A nanobody against a type III pantothenate kinase

The target is a type III pantothenate kinase from Chloroflexota, possibly a single domain of the protein.

Target sequence: MLLTIDIGNTTTSLGLFEETANKDNTYNLLHRWDISTSLNNTPDEYGSTISNLIGINGYTVEHIKSTSICSVVPSITSTFTKMSEFYFNCSPLVIGTGIKTGINISYDSPRDVGTDRIVDAAAALQLYGGPAIIVDLGTATVFDAIDEKGTYLGGAITPGIEIAAETLFQKGSQLHRVELKAPPQAIGKNTIHSLQSGLLFGFADLIRGMIKRFKSELKNPDTTVIGTGGLVHEINQKENLFDIINPNLTITGLAIIYNLNKN

Starting nanobody: QVQLQESGGGLVQAGGSLRLSCAASGSFRKILLAGWYRQAPGKQRELVAHSMIGGRTDYADSVKGRFTISRDNAKNTVYLQMNSLKPEDTAVYYCNADLLLRSREIGDYWGQGTQVTVSS

Predicted starting complex, target first:
Amino acid sequence: MLLTIDIGNTTTSLGLFEETANKDNTYNLLHRWDISTSLNNTPDEYGSTISNLIGINGYTVEHIKSTSICSVVPSITSTFTKMSEFYFNCSPLVIGTGIKTGINISYDSPRDVGTDRIVDAAAALQLYGGPAIIVDLGTATVFDAIDEKGTYLGGAITPGIEIAAETLFQKGSQLHRVELKAPPQAIGKNTIHSLQSGLLFGFADLIRGMIKRFKSELKNPDTTVIGTGGLVHEINQKENLFDIINPNLTITGLAIIYNLNKN
Amino acid sequence: QVQLQESGGGLVQAGGSLRLSCAASGSFRKILLAGWYRQAPGKQRELVAHSMIGGRTDYADSVKGRFTISRDNAKNTVYLQMNSLKPEDTAVYYCNADLLLRSREIGDYWGQGTQVTVSS
């Protein structure tokens, strides 16, 4: 089995994959876990937590033979490397310089592209083809563009919905967290509906507008739009923003890249 | 209505070659994952080869080096080139594909199957 690890600023996502030539798909995701990203956890704390999650869900930890890691938090990449060696007896594939990704990068400095964005692009190209736009609704809201030849062209970054909401709560003492749920209409008649309207409809329209701009620059109105990230279902409810929703894009992309490099 | 139609099966002598074609038709946007499966009498259906739209291919160990999957996305067609055929390759071969529909759903579709018979 392969364990893929996506280390984000807020959340670390884990994917457990089975590889078999006799399956209907190349990348069989058995289970997904999300844990909080902690800068202070030791290899033993992560190893214990992850091993326990795997065991409780009926999987055998000793059957993990490989790990694949992307990280946007450099300070804990070595922690997860040590954890993989100590608890899974394997050296991880860490996404970075010299790793085959299956994509070309058309950025002024390729090193400036976050590894998670590269992984998402590789997955989108392999699974869905180009041209493509990826919208990742995580800690940040991230847009990435891929052309039909598999070239990563760049994208856009804006605050995530939860960060924007948290800023209102911290700056507005009378404001409270609200459920991301469509209010009856865009013009909210109370504070709860006003917050829900601005967060849900406002971000949906932001996403729709950016997709339109990207399709125009790609010169292809039929560009495939892929939604991912923890809030993809909440934002897409009645908005119909995406052609494809794949919440597991990044962890699946780590499995794709692992297979490109295992030989 | 989406349909997968196989062609190119038949009878061939051991050591010979066949090329299977699978043409997808109907209202869809893309063929995503596509593949070939086979089922010999009294056996379970098994994966032969599959191809992702992005170009990655995988093969069953029993056919590596002899079979090649390919695709022509402009023609919505998936091919299986079968070389150095053996009597053990005798089976009904099925096309399978995940299609991105115009409704923004991904549907899993199967062809009717085409018989391949390899005589000794």

Residues are numbered sequentially along each chain, without an antibody numbering scheme. All structures and binding changes here come from a computational model's assessment of predicted interfaces, and none is measured.

The starting nanobody uses all three CDR loops. In CDR1, R29 and K30 make polar contacts, while L32 rests against the target's Y128. CDR2 lies across the target's N25 to Y27 and the helical stretch from Q126 to Y128. In CDR3, L100 meets the target's I244, and R104 reaches the loop from N240 to D243. Each trial mutates the parent sequence, meaning the best design so far.

Trial 1. Problem: What does G55->S do in CDR2? Solution: It is predicted to destabilize the complex severely. G55 only grazes the target's Q126, yet the serine variant has no reliable docked position. So slight a contact does not explain the loss; perhaps the loop needs a backbone shape that glycine adopts most easily.

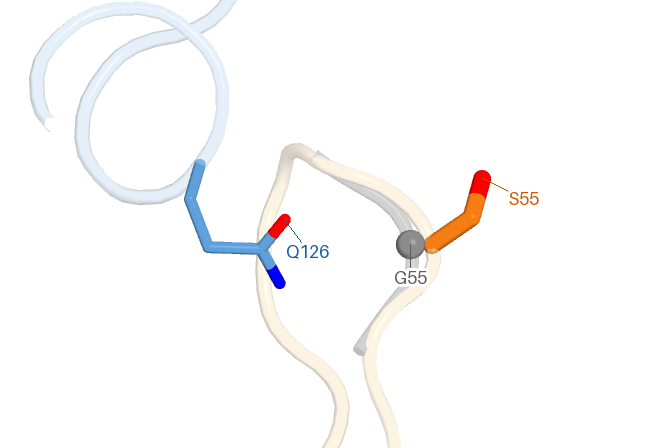
G55->S overlaid on the parent's pose near the target's Q126, with the old residue gray, the new one orange and the target blue. Only one of the repeated predictions is pictured each time, with dashes for its possible hydrogen bonds; some don't hold up in repeat predictions, and the text doesn't count them.

Trial 2. Problem: How does L100->I fare in CDR3? Solution: Predicted binding is much weaker. L100 makes a hydrophobic contact with I244 on a target strand, and with isoleucine the placement of the nanobody becomes uncertain. Isoleucine is equally greasy but branches closer to the backbone, which suggests that shape matters here.

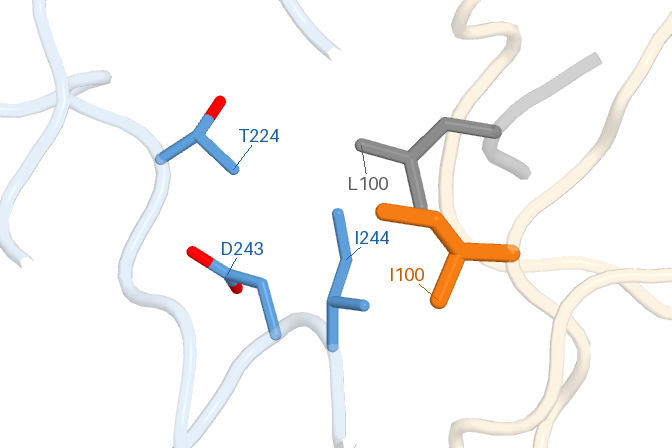
L100->I beside the target's T224, D243 and I244.

Trial 3. Problem: What follows from M52->K in CDR2? Solution: The variant ranks far lower. M52 nestles among the target's T26, Y27, Q126 and L127, whereas the lysine variant finds no convincing fit. A charge is probably costly in this partly nonpolar patch.

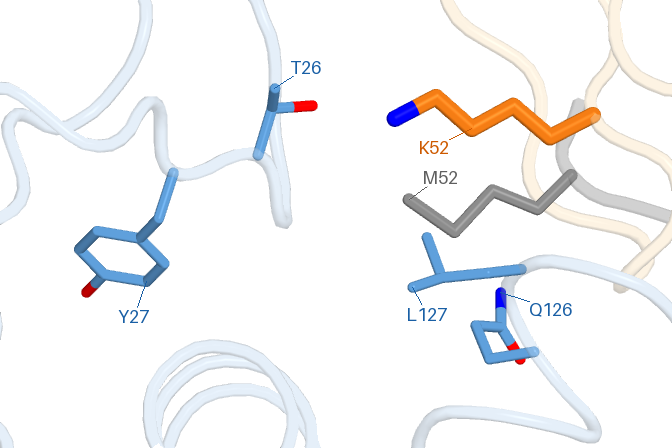
M52->K with the target's T26, Y27, Q126 and L127.

Trial 4. Problem: What happens with I53->T/G54->V/L100->Y, across CDR2 and CDR3? Solution: Predicted binding is sharply reduced, with no dependable arrangement of the chains. In the parent sequence, I53 lies against the target's Y128 and G129, G54 forms a backbone-to-backbone hydrogen bond with Q126, and L100 touches I244. Added polarity at 53 or added bulk at 54 or 100 could each be responsible.

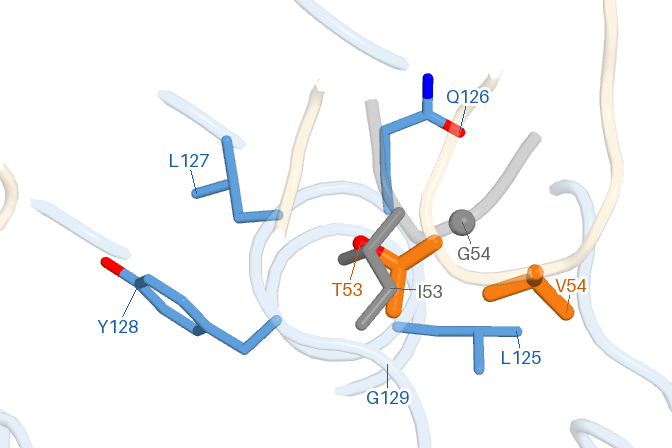
I53->T and G54->V along the target's L125 to G129.

Trial 5. Problem: What is the effect of R104->L in CDR3? Solution: It is predicted to be strongly deleterious. R104 hydrogen-bonds to the target's N240, including its backbone, leans on F242 and D243, and forms a salt bridge with D243. Leucine's side chain offers neither charge nor hydrogen bonds, which likely explains why the docking becomes unreliable.

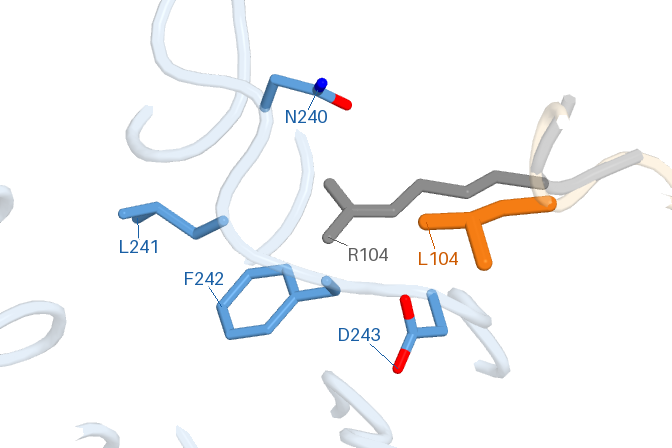
R104->L overlaid on the parent's pose by the target's N240 to D243.

Trial 6. Problem: How does L33->W/I53->V/R104->W, one mutation in each CDR, compare? Solution: It ranks much lower and yields no trustworthy complex. L33 has no persistent target contact to lose, but valine shortens the side chain facing the target's Y128, and tryptophan cannot form the salt bridge to D243. Losing R104 may be enough, given trial 5, though the effects are not separated.

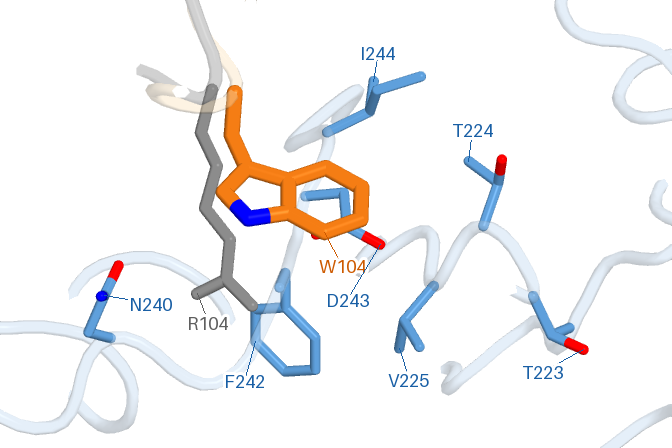
R104->W overlaid on the parent's pose near the target's N240, F242, D243 and I244.

Trial 7. Problem: What comes of R29->G/L33->I/G55->D in CDR1 and CDR2? Solution: The set is predicted to destabilize the complex greatly, leaving its geometry unresolved. Glycine removes the side chain with which R29 hydrogen-bonds to the target's D222 backbone and pairs with D243. G55 is also replaced again, so the loss cannot be pinned on position 29.

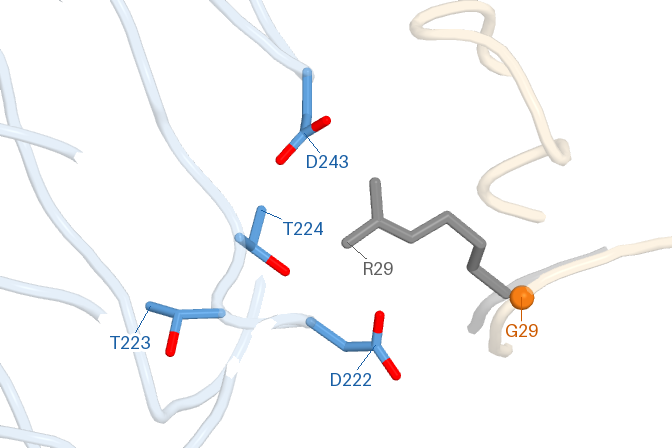
R29->G overlaid on the parent's pose beside the target's D222, T224 and D243.

Trial 8. Problem: Where does H50->S/G54->I/R104->Q, in CDR2 and CDR3, rank? Solution: Far lower, with no well-defined binding mode. Serine has less reach than H50, which touches the target's N25 and T26, and isoleucine may crowd the backbone bond to Q126. Glutamine can hydrogen-bond but lacks arginine's charge for D243. Any of these could contribute.

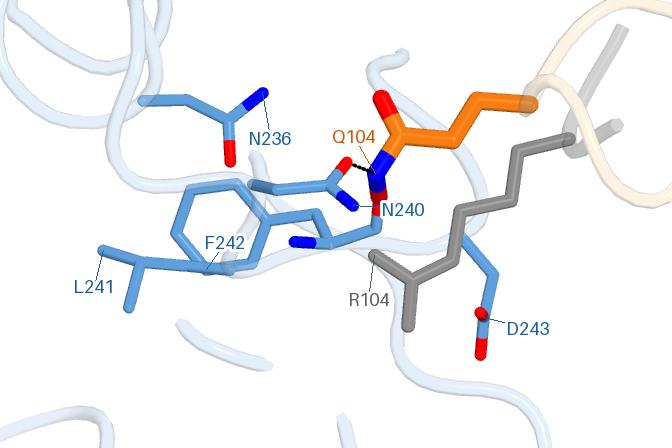
R104->Q with the target's N240, L241, F242 and D243.

Trial 9. Problem: What does G54->P/Y59->M/L100->V do in CDR2 and CDR3? Solution: Predicted binding is far weaker, and the nanobody cannot be placed with confidence. Proline restricts the backbone where G54 bonds to the target's Q126, while valine branches early, as isoleucine does in trial 2. Y59 has no lasting target contact, making the other two the likelier causes.

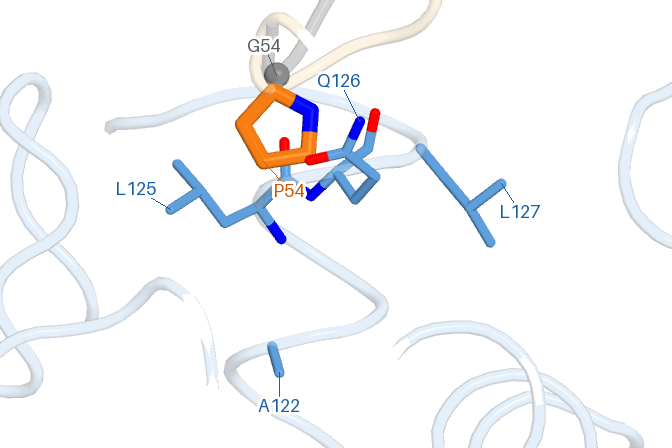
G54->P overlaid on the parent's pose near the target's L125, Q126 and L127.

Trial 10. Problem: How does L32->K play out in CDR1? Solution: It is predicted to be highly deleterious. L32 sits against the target's aromatic Y128, and the lysine variant settles into no clear orientation. A compact nonpolar group presumably suits this spot better than a flexible, charged one.

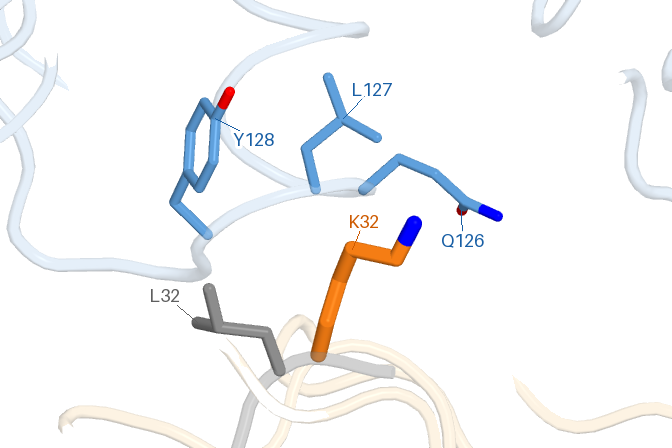
L32->K beside the target's Q126, L127 and Y128.

Trial 11. Problem: What results from K30->R/L32->I/G55->R in CDR1 and CDR2? Solution: Predicted binding is greatly reduced, with no credible docking. K30 hydrogen-bonds to the target's T224 and Y128 backbone, and arginine keeps the charge but changes the geometry. Isoleucine likewise reshapes the side chain facing Y128. Since G55 goes too, neither conservative swap can be judged alone.

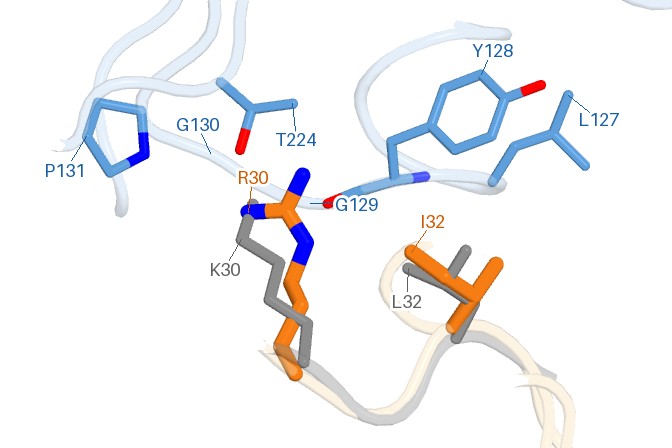
K30->R and L32->I overlaid on the parent's pose near the target's Y128, G129 and T224.

Trial 12. Problem: What is the effect of M52->L in CDR2? Solution: Predicted binding is improved, and this variant becomes the parent sequence. Leucine keeps methionine's contacts with the target's Y27, Q126 and L127 but drops T26, so new contacts do not explain the gain. Taken with lysine in trial 3, the result suggests a preference for a nonpolar side chain, with leucine perhaps helped by being less flexible.

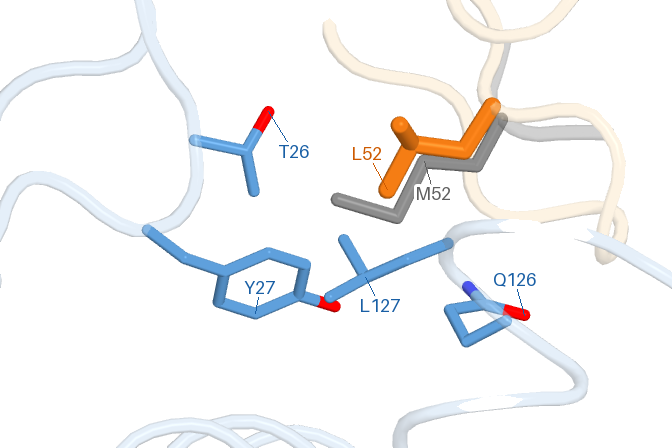
M52->L with the target's T26, Y27, Q126 and L127.

Trial 13. Problem: How does R56->L fare in CDR2? Solution: It is predicted to stabilize the complex and is carried forward alongside L52. In the parent sequence, R56 touches the target's T26 and Y27 and hydrogen-bonds to Y27. Leucine gives up that bond and T26, stays against Y27, and reaches I256, N259 and L260 on a target helix. The backbones of L56 and G54 also each gain a hydrogen bond to Q126. This largely hydrophobic surface seems to suit leucine better than a charged group.

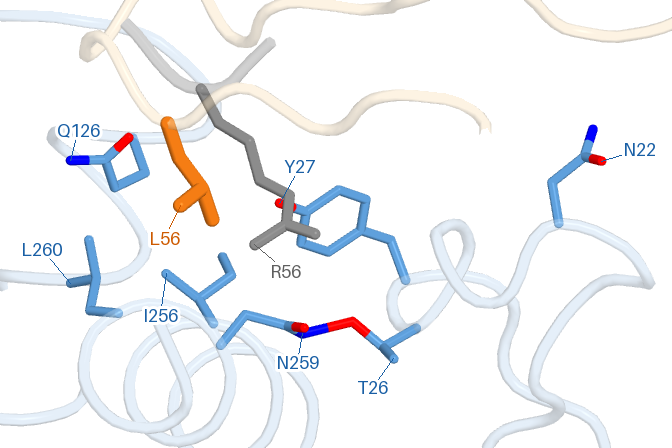
R56->L among the target's Y27, Q126, I256, N259 and L260.

Trial 14. Problem: What happens with L33->P/T57->A/S103->N, one mutation in each CDR? Solution: Predicted binding is stronger, and all three are kept. Unlike L33, P33 makes steady contact, meeting the target's K23 and D24, while positions 57 and 103 have none before or after. H50 now touches K23 and hydrogen-bonds to its backbone, and K30 presses against T224. Meanwhile L52 and L56 lose Y27, and L52 also loses L127. Proline may help seat the nanobody against the K23 loop, but no variant isolates its contribution.

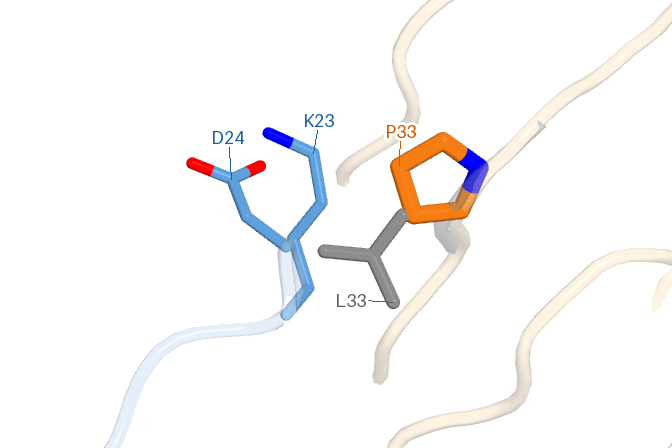
L33->P next to the target's K23 and D24.

The best design carries L33->P/M52->L/R56->L/T57->A/S103->N. It ranks far higher than the start, and its interface is predicted with confidence.

Final nanobody: QVQLQESGGGLVQAGGSLRLSCAASGSFRKILPAGWYRQAPGKQRELVAHSLIGGLADYADSVKGRFTISRDNAKNTVYLQMNSLKPEDTAVYYCNADLLLRNREIGDYWGQGTQVTVSS

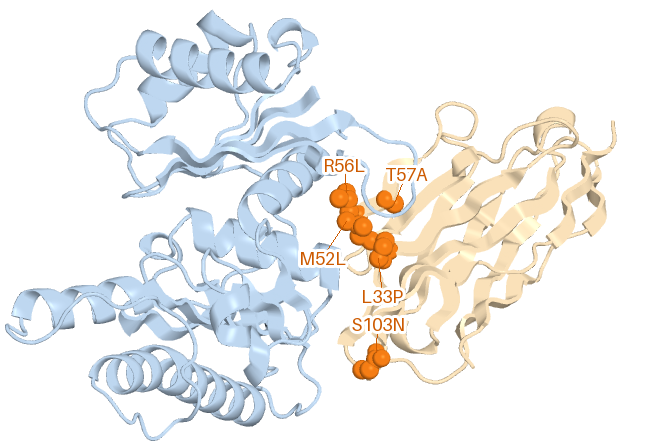
The final complex, with the target pale blue, the nanobody pale orange and the mutated side chains as orange spheres.

What does this target want from a binder? The predictions favor positive charge facing its D243, supplied by R104 and R29, with K30 donating hydrogen bonds nearby. They favor leucines at binder positions 32, 52, 56 and 100, which meet the target's Y128, Q126, L260 and I244 respectively. The binder's I53 to L56 stretch holds Q126 through backbone hydrogen bonds, and keeping both of its glycines looks safest.

In the final model, the target's K23 is another hub. It forms salt bridges with the binder's D98 and D108, hydrogen-bonds with Y37, H50 and N96, and touches P33 and L47, although none of these positions is tested alone.

The predictions argue most clearly against lysine at 32 or 52, serine at 55, isoleucine at 100 and leucine at 104. They favor matching shape as well as chemistry: nonpolar side chains where the surface is hydrophobic, and charged ones where a partner is within reach.